Substitutions in an antibody Fv against a LuxR family regulator

A surface that mixes charged side chains with small nonpolar patches poses a chemical problem: a binder must cover it while compensating the charges it removes from water. The site examined here, formed mainly by strands and loops, belonged to a LuxR family transcriptional regulator from Actinomycetes. All structures and binding outcomes were computed rather than measured.

Target sequence: MLSHSLVSLADELLADARAAHTGRSAKTLHGGRDHALRQTLLAFAAGKRTGKHESPGEATLQVLRGKVVLSTDDGVWEGTEGEYLVLPAQQHDLEAVEDAVVLLTTAVTTHSEA

Starting Fv: VH: QVQLQESGPGLVKPSETLSLTCTVSGFKMLYSGIHWVRQAPGKGLEWLGVIDWDYIEFYNTPFTSRLTISVDTSKNQFSLKLSSVTAADTAVYYCARSYKSGMDHWGQGTLVTVSS VL: EIVLTQSPDFQSVTPKEKVTITCRASQSVESKLHWYQQKPDQSPKLLIKHASTLESGIPSRFSGSGSGTDFTLTINSLEAEDAATYYCQQDYDDPDTFGQGTKLEIK

The two are predicted to dock like this:
């Protein structure tokens, strides 16, 4: 059995994000590079962003702390603590409006497309 | 064929930013990570960080205040930027690809010397 | 972070001998422990992944064993070309870490 306190980790990751050159920090809760399901806690100092990228598969975002804005060419979503989004397939950028922590869940096919 | 090639200036002045690129080909990003590893002369391997297949970066703790790993999607290139360098940052810098587990392909490495 | 400690740091070895190198992790890495060979002036080369899985193209004289905290790389009949520095590496938990290396030289 593997468990985490998301509340405690959020505090730690925010402190790390504020000290980091990128203004961001991350911790993998489940899945490494070899699992189909991956869950990662991301912390952002206010004003920091991920930059545009596509999700490699199906993905969801849960806001655990603060406020974030997710943007695509087609629109904008704003989320605060407790809110949830199914990430779009298209390119998106995630920005922290205030110091924020989100849980990113990504799932990919386990079948090889060789 | 999986291929990785590091490039960048071989000499960097103290206090400046070391900037390297890793040009990759021959694989899809799924389950892959692009790692940066360095080796000071006569020393062991030191892991710097990775950008994974979901494009999330992870950094070795001593470097979190100075290091940025990124992707240039227009050029299929991964970048390393290390700010405020000193002589202690003189090393051979490698990029390497992991697929699910283990770094199975490595670039040839590029020597970066930090000197006045 | 997970510290990997290799033993020995250095070993002078005779061809055809069995050579054993150990790697001890400061906490369990399950089987997420990998072994690399590095010859002078060359890039590291993956030998064994997941503690015991031999990478394609690596001679069968190399083998790996262990799980949790204690791992072993074995060269069953050493050849002269095996003179190199060997590293263990874990990717169980962030950050990835390497052992300090074990240098093998031929007598």
């Amino acid at each position: 059995m593997l468990s985490h306190s998301l509340v405690s980790l959020a505090d730690e990751l925010l402190a790390d994000a504020r000290a980091a050159h990128t203004g961001r920090s991350a911790k993998t809760l489940h899945g490494g590079r070899d699992h189909a399901l991956r869950q990662t806690l991301l912390a952002f100092a206010a004003g920091k962003r991920t930059g545009k990228h596509e999700s490699p598969g199906e993905a969801t975002l849960q806001v655990l702390r603060g406020k974030v804005v997710l943007s695509t060419d087609d629109g904008v979503w704003e989320g605060t603590e407790g809110e949830y989004l199914v990430l779009p397939a298209q390119q998106h950028d995630l920005e922290a409006v205030e110091d924020a922590v989100v849980l990113l869940t990504t799932a990919v096919t386990t079948h090889s497309e060789a | 064929q999986v291929q990785l090639q590091e490039s960048g200036p071989g000499l960097v002045k103290p206090s400046e930013t070391l900037s390297l690129t890793c040009t990759v080909s021959g694989f899809k990003m799924l389950y892959s990570g692009i790692h940066w590893v360095r080796q000071a002369p006569g020393k062991g391997l030191e892991w710097l960080g990775v950008i994974d297949w979901d494009y999330i970066e992870f950094y070795n703790t001593p470097f979190t205040s100075r290091l940025t790993i990124s992707v240039d999607t227009s050029k299929n290139q991964f970048s390393l930027k290390l700010s405020s360098v000193t002589a202690a940052d003189t090393a051979v810098y490698y990029c390497a690809r992991s697929y699910k587990s283990g770094m199975d392909h490595w670039g040839q490495g590029t020597l970066v010397t930090v000197s006045s | 972070e997970i510290v990997l400690t290799q033993s020995p740091d250095f070993q002078s070895v005779t061809p055809k001998e069995k050579v054993t190198i150990t790697c001890r992790a400061s906490q369990s890495v399950e089987s997420k422990l990998h072994w690399y060979q590095q010859k002078p002036d060359q890039s590291p080369k993956l030998l064994i992944k997941h503690a015991s899985t031999l990478e394609s193209g690596i001679p069968s004289r190399f083998s790996g064993s262990g799980s949790g905290t204690d791992f072993t790389l074995t060269i069953n009949s050493l050849e002269a070309e095996d003179a190199a520095t060997y590293y263990c590496q874990q990717d169980y938990d962030d950050p990835d870490t390497f052992g300090q290396g074990t240098k093998l030289e031929i007598k």

The prefixes H: and L: mark the binder's heavy and light chains, each numbered sequentially, and target residues carry no prefix. Each variant was made from and compared with the baseline, the best design up to that point.

The first variant, H:D52G with H:I56V, was a predicted regression from the starting design. In CDR-H2, H:D52 had formed salt bridges with R33 and R38, whereas glycine only grazed R38. H:I56 had lain against T40, L42 and L104, and the shorter valine retained only L42. Lost charge pairing and lost packing could each have contributed.

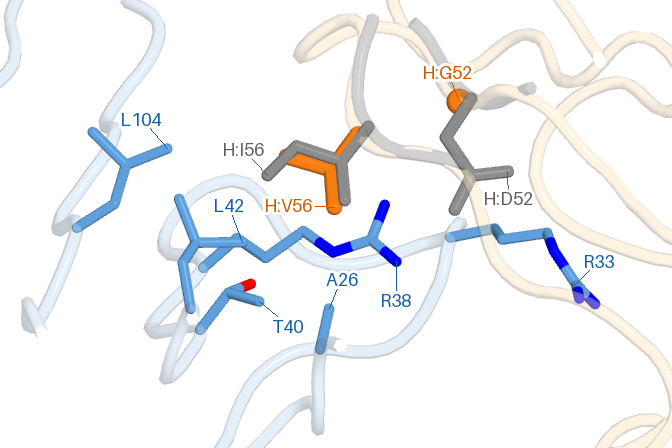
H:D52G and H:I56V near R33, R38, T40, L42 and L104, with old side chains gray, new ones orange and target residues blue. Only one of the repeated predictions is pictured each time, with dashes for its possible hydrogen bonds; the text follows the consensus of the predictions, so the two can differ.

With H:D52W and L:H50K, modelled engagement of the target waned. Tryptophan still rested against R33 and R38 but could not pair with their charges, suggesting that bulk was a poor replacement for a carboxylate. L:K50 made no steady contact. Elsewhere, L:D94 gained a salt bridge with R33, and L:D93 lost its own with K27.

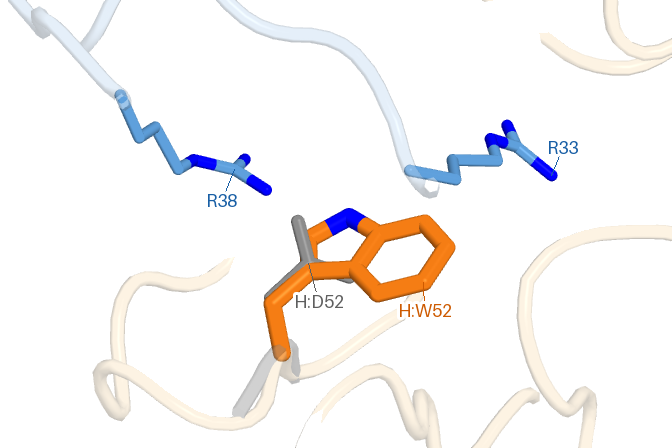
H:D52W beside R33 and R38.

The predicted effect of H:E57Y with L:D91H was a large reduction in binding. Tyrosine replaced a salt bridge to R24 with simple packing. In CDR-L3, histidine gave up a salt bridge to R33 and only brushed R33 and D34. Each substitution took an acidic partner from an arginine, a plausible source of the loss.

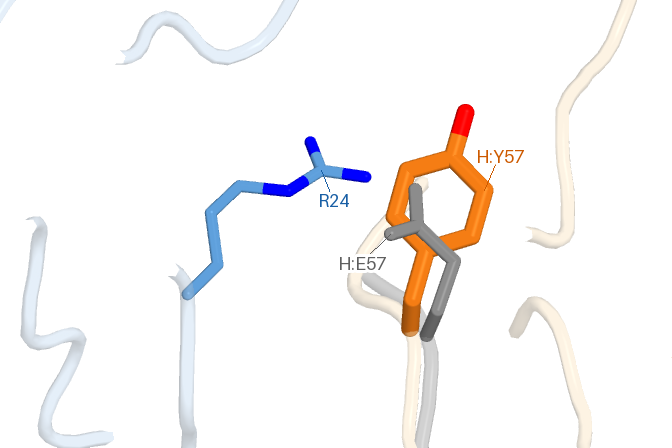
H:E57Y beside R24.

After H:F58D and H:S98K, the binder was expected to hold the target far more loosely than the baseline. H:F58 had covered A26 and K27, and H:S98 had lightly touched R33. The variant could not be placed reliably on the target, so lost aromatic packing and repulsion between lysine and R33 remained conjectures.

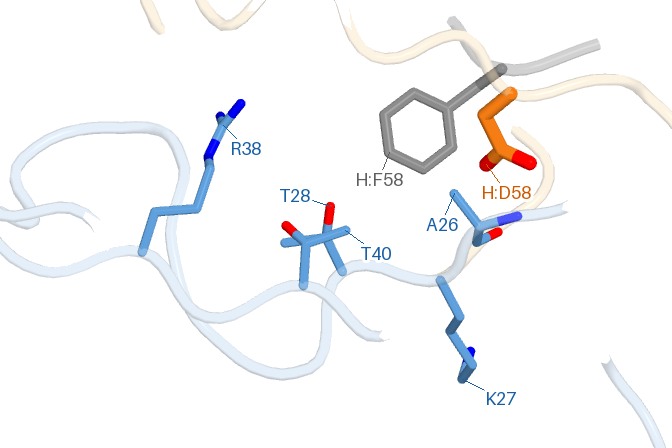
H:F58D with A26, K27, T28, R38 and T40.

The binder bearing H:M29K and H:D52E outperformed the baseline in the predictions and replaced it. Glutamate kept the salt bridges to R33 and R38, although it no longer lay against R33, and L:D94 gained hydrogen bonds to T28. Neither residue at H:29, in CDR-H1, contacted the target steadily, and the contributions of the two substitutions could not be separated.

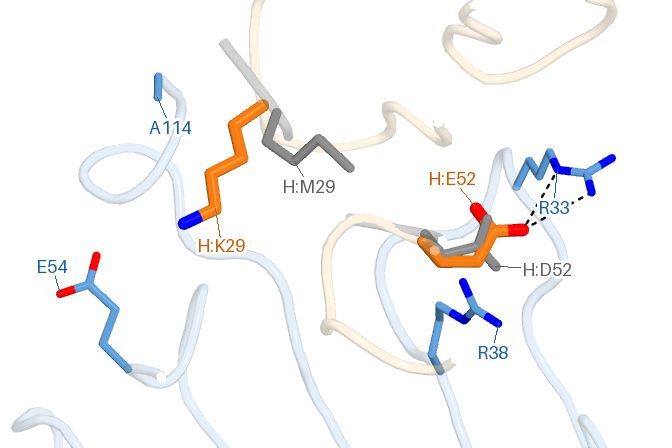
H:D52E and H:M29K with target residues R33, R38, E54 and A114.

Once H:L30I and H:Y55G were made, the computed interaction stayed about the same, and the baseline was retained. Isoleucine kept V108 and S112 while trading E113 for P56. Glycine replaced the tyrosine's packing against H53 with a backbone hydrogen bond, and H:I56 lost contact with T40. These exchanges may have offset one another.

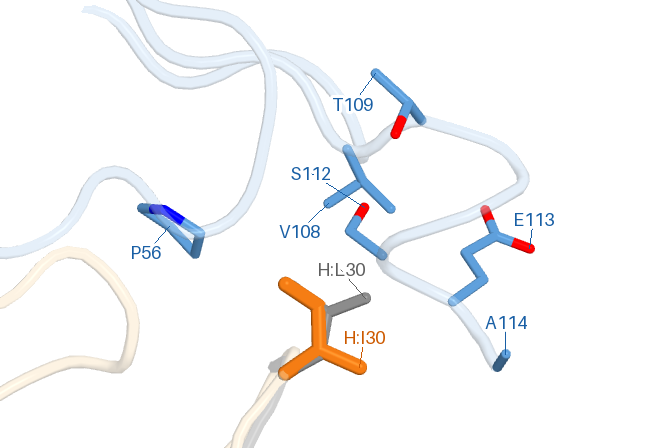
H:L30I near P56, V108, S112 and E113.

H:H35E with H:D54E was a large predicted regression. H:E35 turned a marginal contact with R33 into a salt bridge, but H:E54 lost the aspartate's bridge to R38 and merely skimmed H53. Packing of H:E52 against R38 and of H:W53 against T106 also disappeared. Disruption around R38 apparently outweighed the new charge pair.

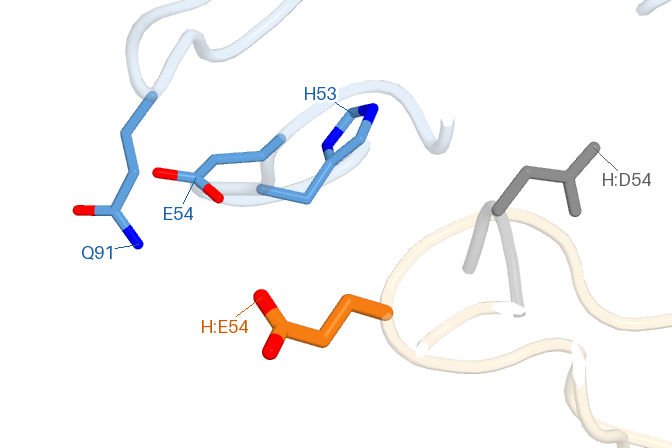
H:D54E near target residues H53, E54 and Q91, with the old binder laid onto the new pose.

With H:E52D and L:D96Q, predicted engagement intensified, and this variant became the baseline. The restored aspartate bridged R33 and R38 and again lay against R33. L:Q96 and L:D91 no longer formed salt bridges with R33, while L:D94 now did. Removing an acid may have eased the crowding of negative charge there, although no variant tested that alone.

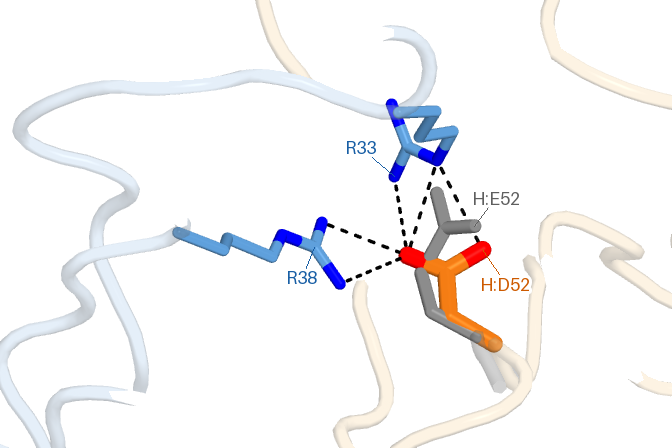
H:E52D beside R33 and R38.

The computed effect of H:D54Q with H:K100N was a large reduction in binding. Glutamine offered hydrogen bonds to R38 and T106 in place of the R38 salt bridge. In CDR-H3, asparagine contacted R33 where lysine had rested on D34. Salt bridges from H:D52 to R33 and from L:K32 to D34 also vanished, and the new neutral contacts seemingly did not compensate.

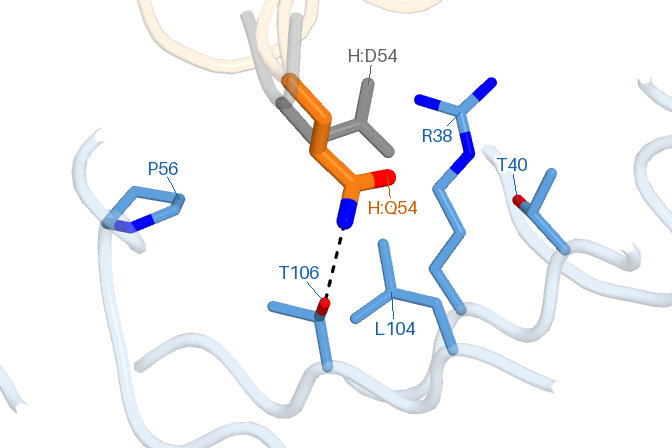
H:D54Q with R38, T40, P56, L104 and T106.

After H:D54I and H:I56T, the modelled hold on the target was far looser than the baseline's. H:I54 fitted against R38, T40 and P56 but offered the arginine no countercharge. H:T56, smaller and more polar than the isoleucine it replaced, gave up packing against T40 and L42 for faint contact with A26 and L42. Either change could have been costly.

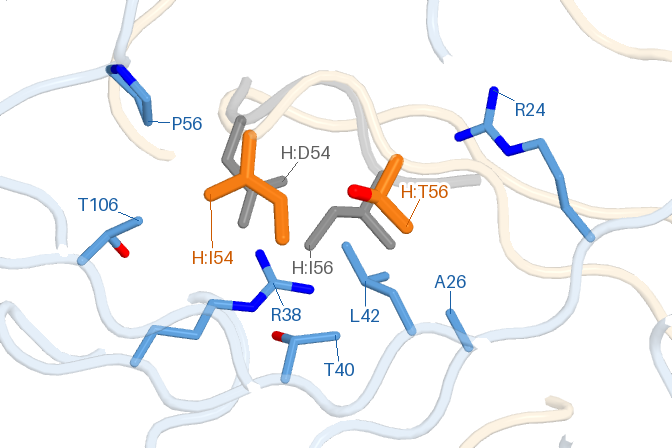
H:D54I and H:I56T among A26, R38, T40, L42 and P56.

The binder bearing L:K32N and L:D93K was predicted to underperform the baseline by a wide margin. L:K32 had paired with D34 and L:D93 with K27, and neither replacement kept a steady contact. Reversing the charge near K27 may have added repulsion to the loss of these salt bridges.

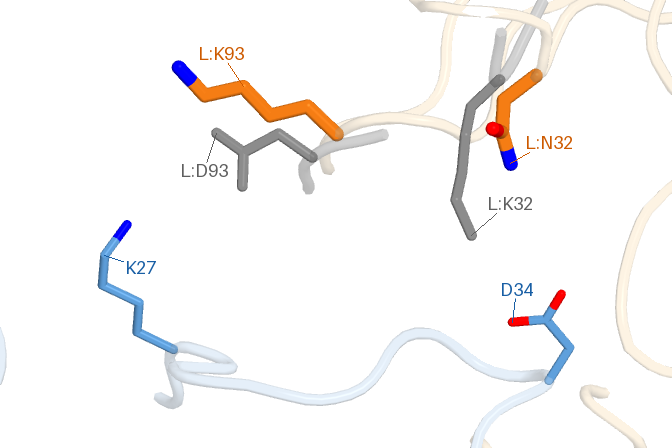
L:D93K and L:K32N with K27 and D34.

Once H:Y31N and H:D52S were made, the predicted interaction was severely undermined. The tyrosine had leaned on D34, and the aspartate had bridged R33 and R38. No dependable arrangement of the complex emerged, so the new contacts were unknown, but the result agreed with earlier variants lacking an acid at H:52.

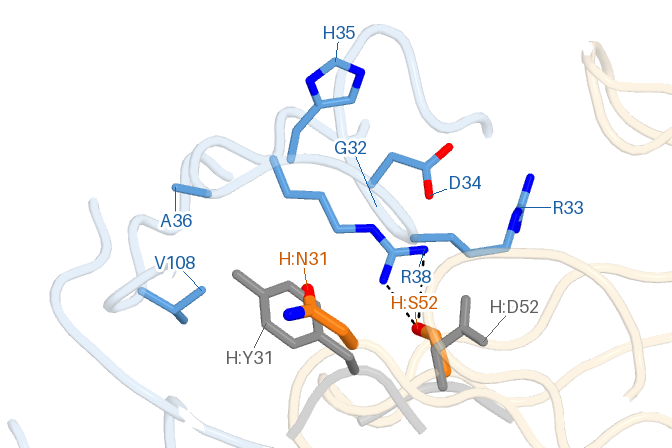
H:Y31N and H:D52S with target residues R33, D34, H35 and R38.

H:Y31Q with H:Y55N was a large computed regression. Glutamine left D34 for V108 and the backbone of T109. Asparagine stayed against H53 and added hydrogen bonds with R24 and K52. However, packing was lost between H:L30 and V108, H:D52 and R33, and H:D54 and R38, suggesting that one or both rings had helped seat the neighbouring residues.

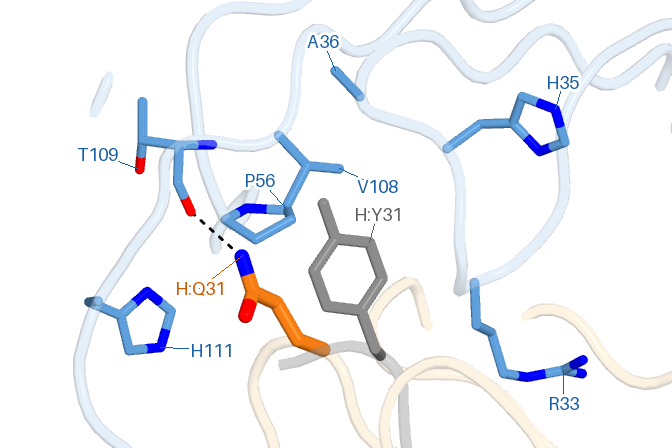
H:Y31Q near target residues R33, H35, V108 and T109.

With H:D54E and L:P95K, modelled engagement intensified, giving a new baseline. Glutamate kept the R38 salt bridge and the P56 contact, and its longer side chain added packing and a hydrogen bond at T106. L:95 made no steady contact before or after. H:Y31 gained contacts with R33 and H35, while the bridges from H:D52 to R33 and from L:K32 to D34 were lost. H:D54E had fared far worse alongside H:H35E on an earlier baseline, so its value probably depended on its surroundings.

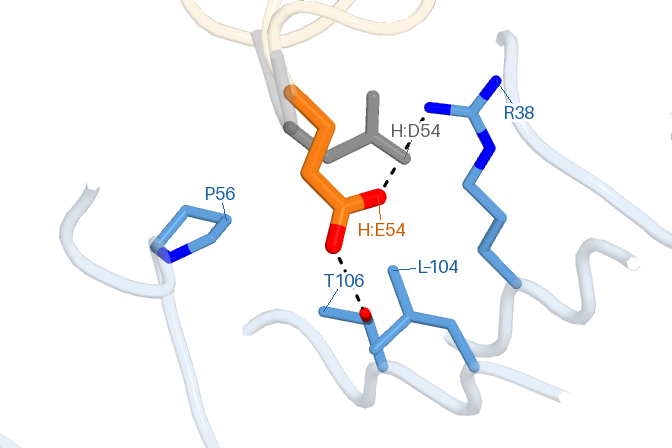
H:D54E with R38, P56, L104 and T106.

The expected effect of H:W53Y with H:E54H was a large reduction in binding. Tryptophan had spanned G32, R38, P56 and V108 and hydrogen-bonded to the G32 backbone, whereas tyrosine retained only P56. Histidine stayed against P56 and T106 but exchanged the R38 salt bridge for a hydrogen bond and packing. H:Y31 also lost contacts along R33 to H35. The smaller ring and the missing charge were both plausible causes.

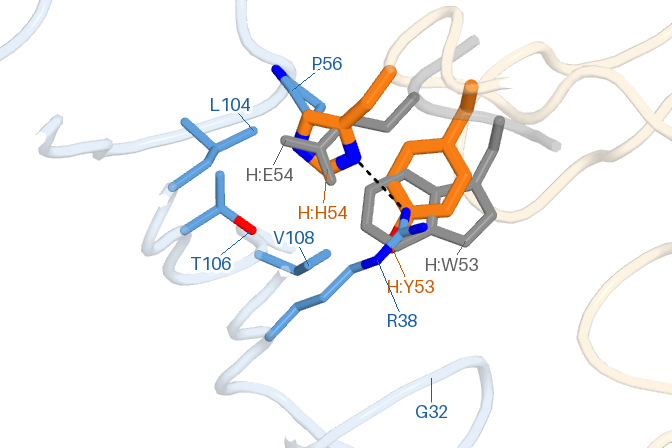
H:W53Y and H:E54H with G32, R38, P56, T106 and V108.

The best design overall carried H:M29K, H:D54E, L:P95K and L:D96Q, with H:52 back at its original aspartate. It was predicted to bind far better than the starting Fv, and its interface was modelled with confidence.

Final Fv: VH: QVQLQESGPGLVKPSETLSLTCTVSGFKKLYSGIHWVRQAPGKGLEWLGVIDWEYIEFYNTPFTSRLTISVDTSKNQFSLKLSSVTAADTAVYYCARSYKSGMDHWGQGTLVTVSS VL: EIVLTQSPDFQSVTPKEKVTITCRASQSVESKLHWYQQKPDQSPKLLIKHASTLESGIPSRFSGSGSGTDFTLTINSLEAEDAATYYCQQDYDDKQTFGQGTKLEIK

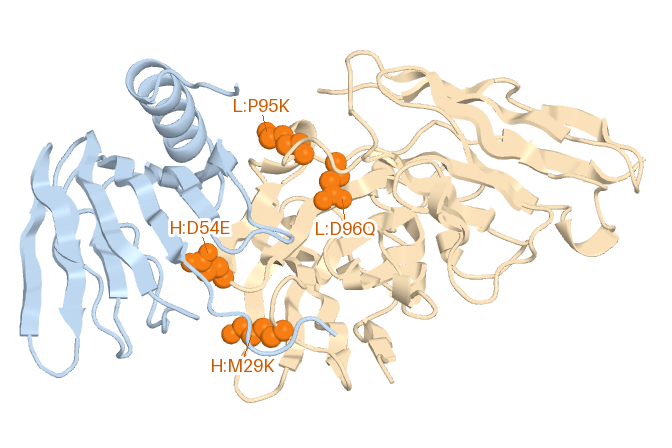
The whole final complex, with the target pale blue, the binder pale orange and side chains that differ from the start as orange spheres.

The predictions favored an interface centred on CDR-H2, with acids facing the target's arginines, although paired substitutions left each position's role an inference. Every baseline had aspartate or glutamate at H:52 and H:54 paired with R38, and kept H:E57 for R24 and L:D91 for the R33 region. Individual salt bridges to R33 and D34 seemed more negotiable, since some were lost in improved variants. Around the charges, the predictions favored large aromatic or nonpolar side chains: H:W53 across G32, R38, P56 and V108, H:I56 on T40 and L42, H:F58 on A26, and H:Y31 along R33 to H35. H:30 and H:55 tolerated a joint change to isoleucine and glycine. The changes to avoid, as modelled, were neutralizing the acids at H:52, H:54, H:57 or L:91, placing a lysine opposite K27, shrinking the main packing residues, and gaining a charge pair at R33 at the expense of R38.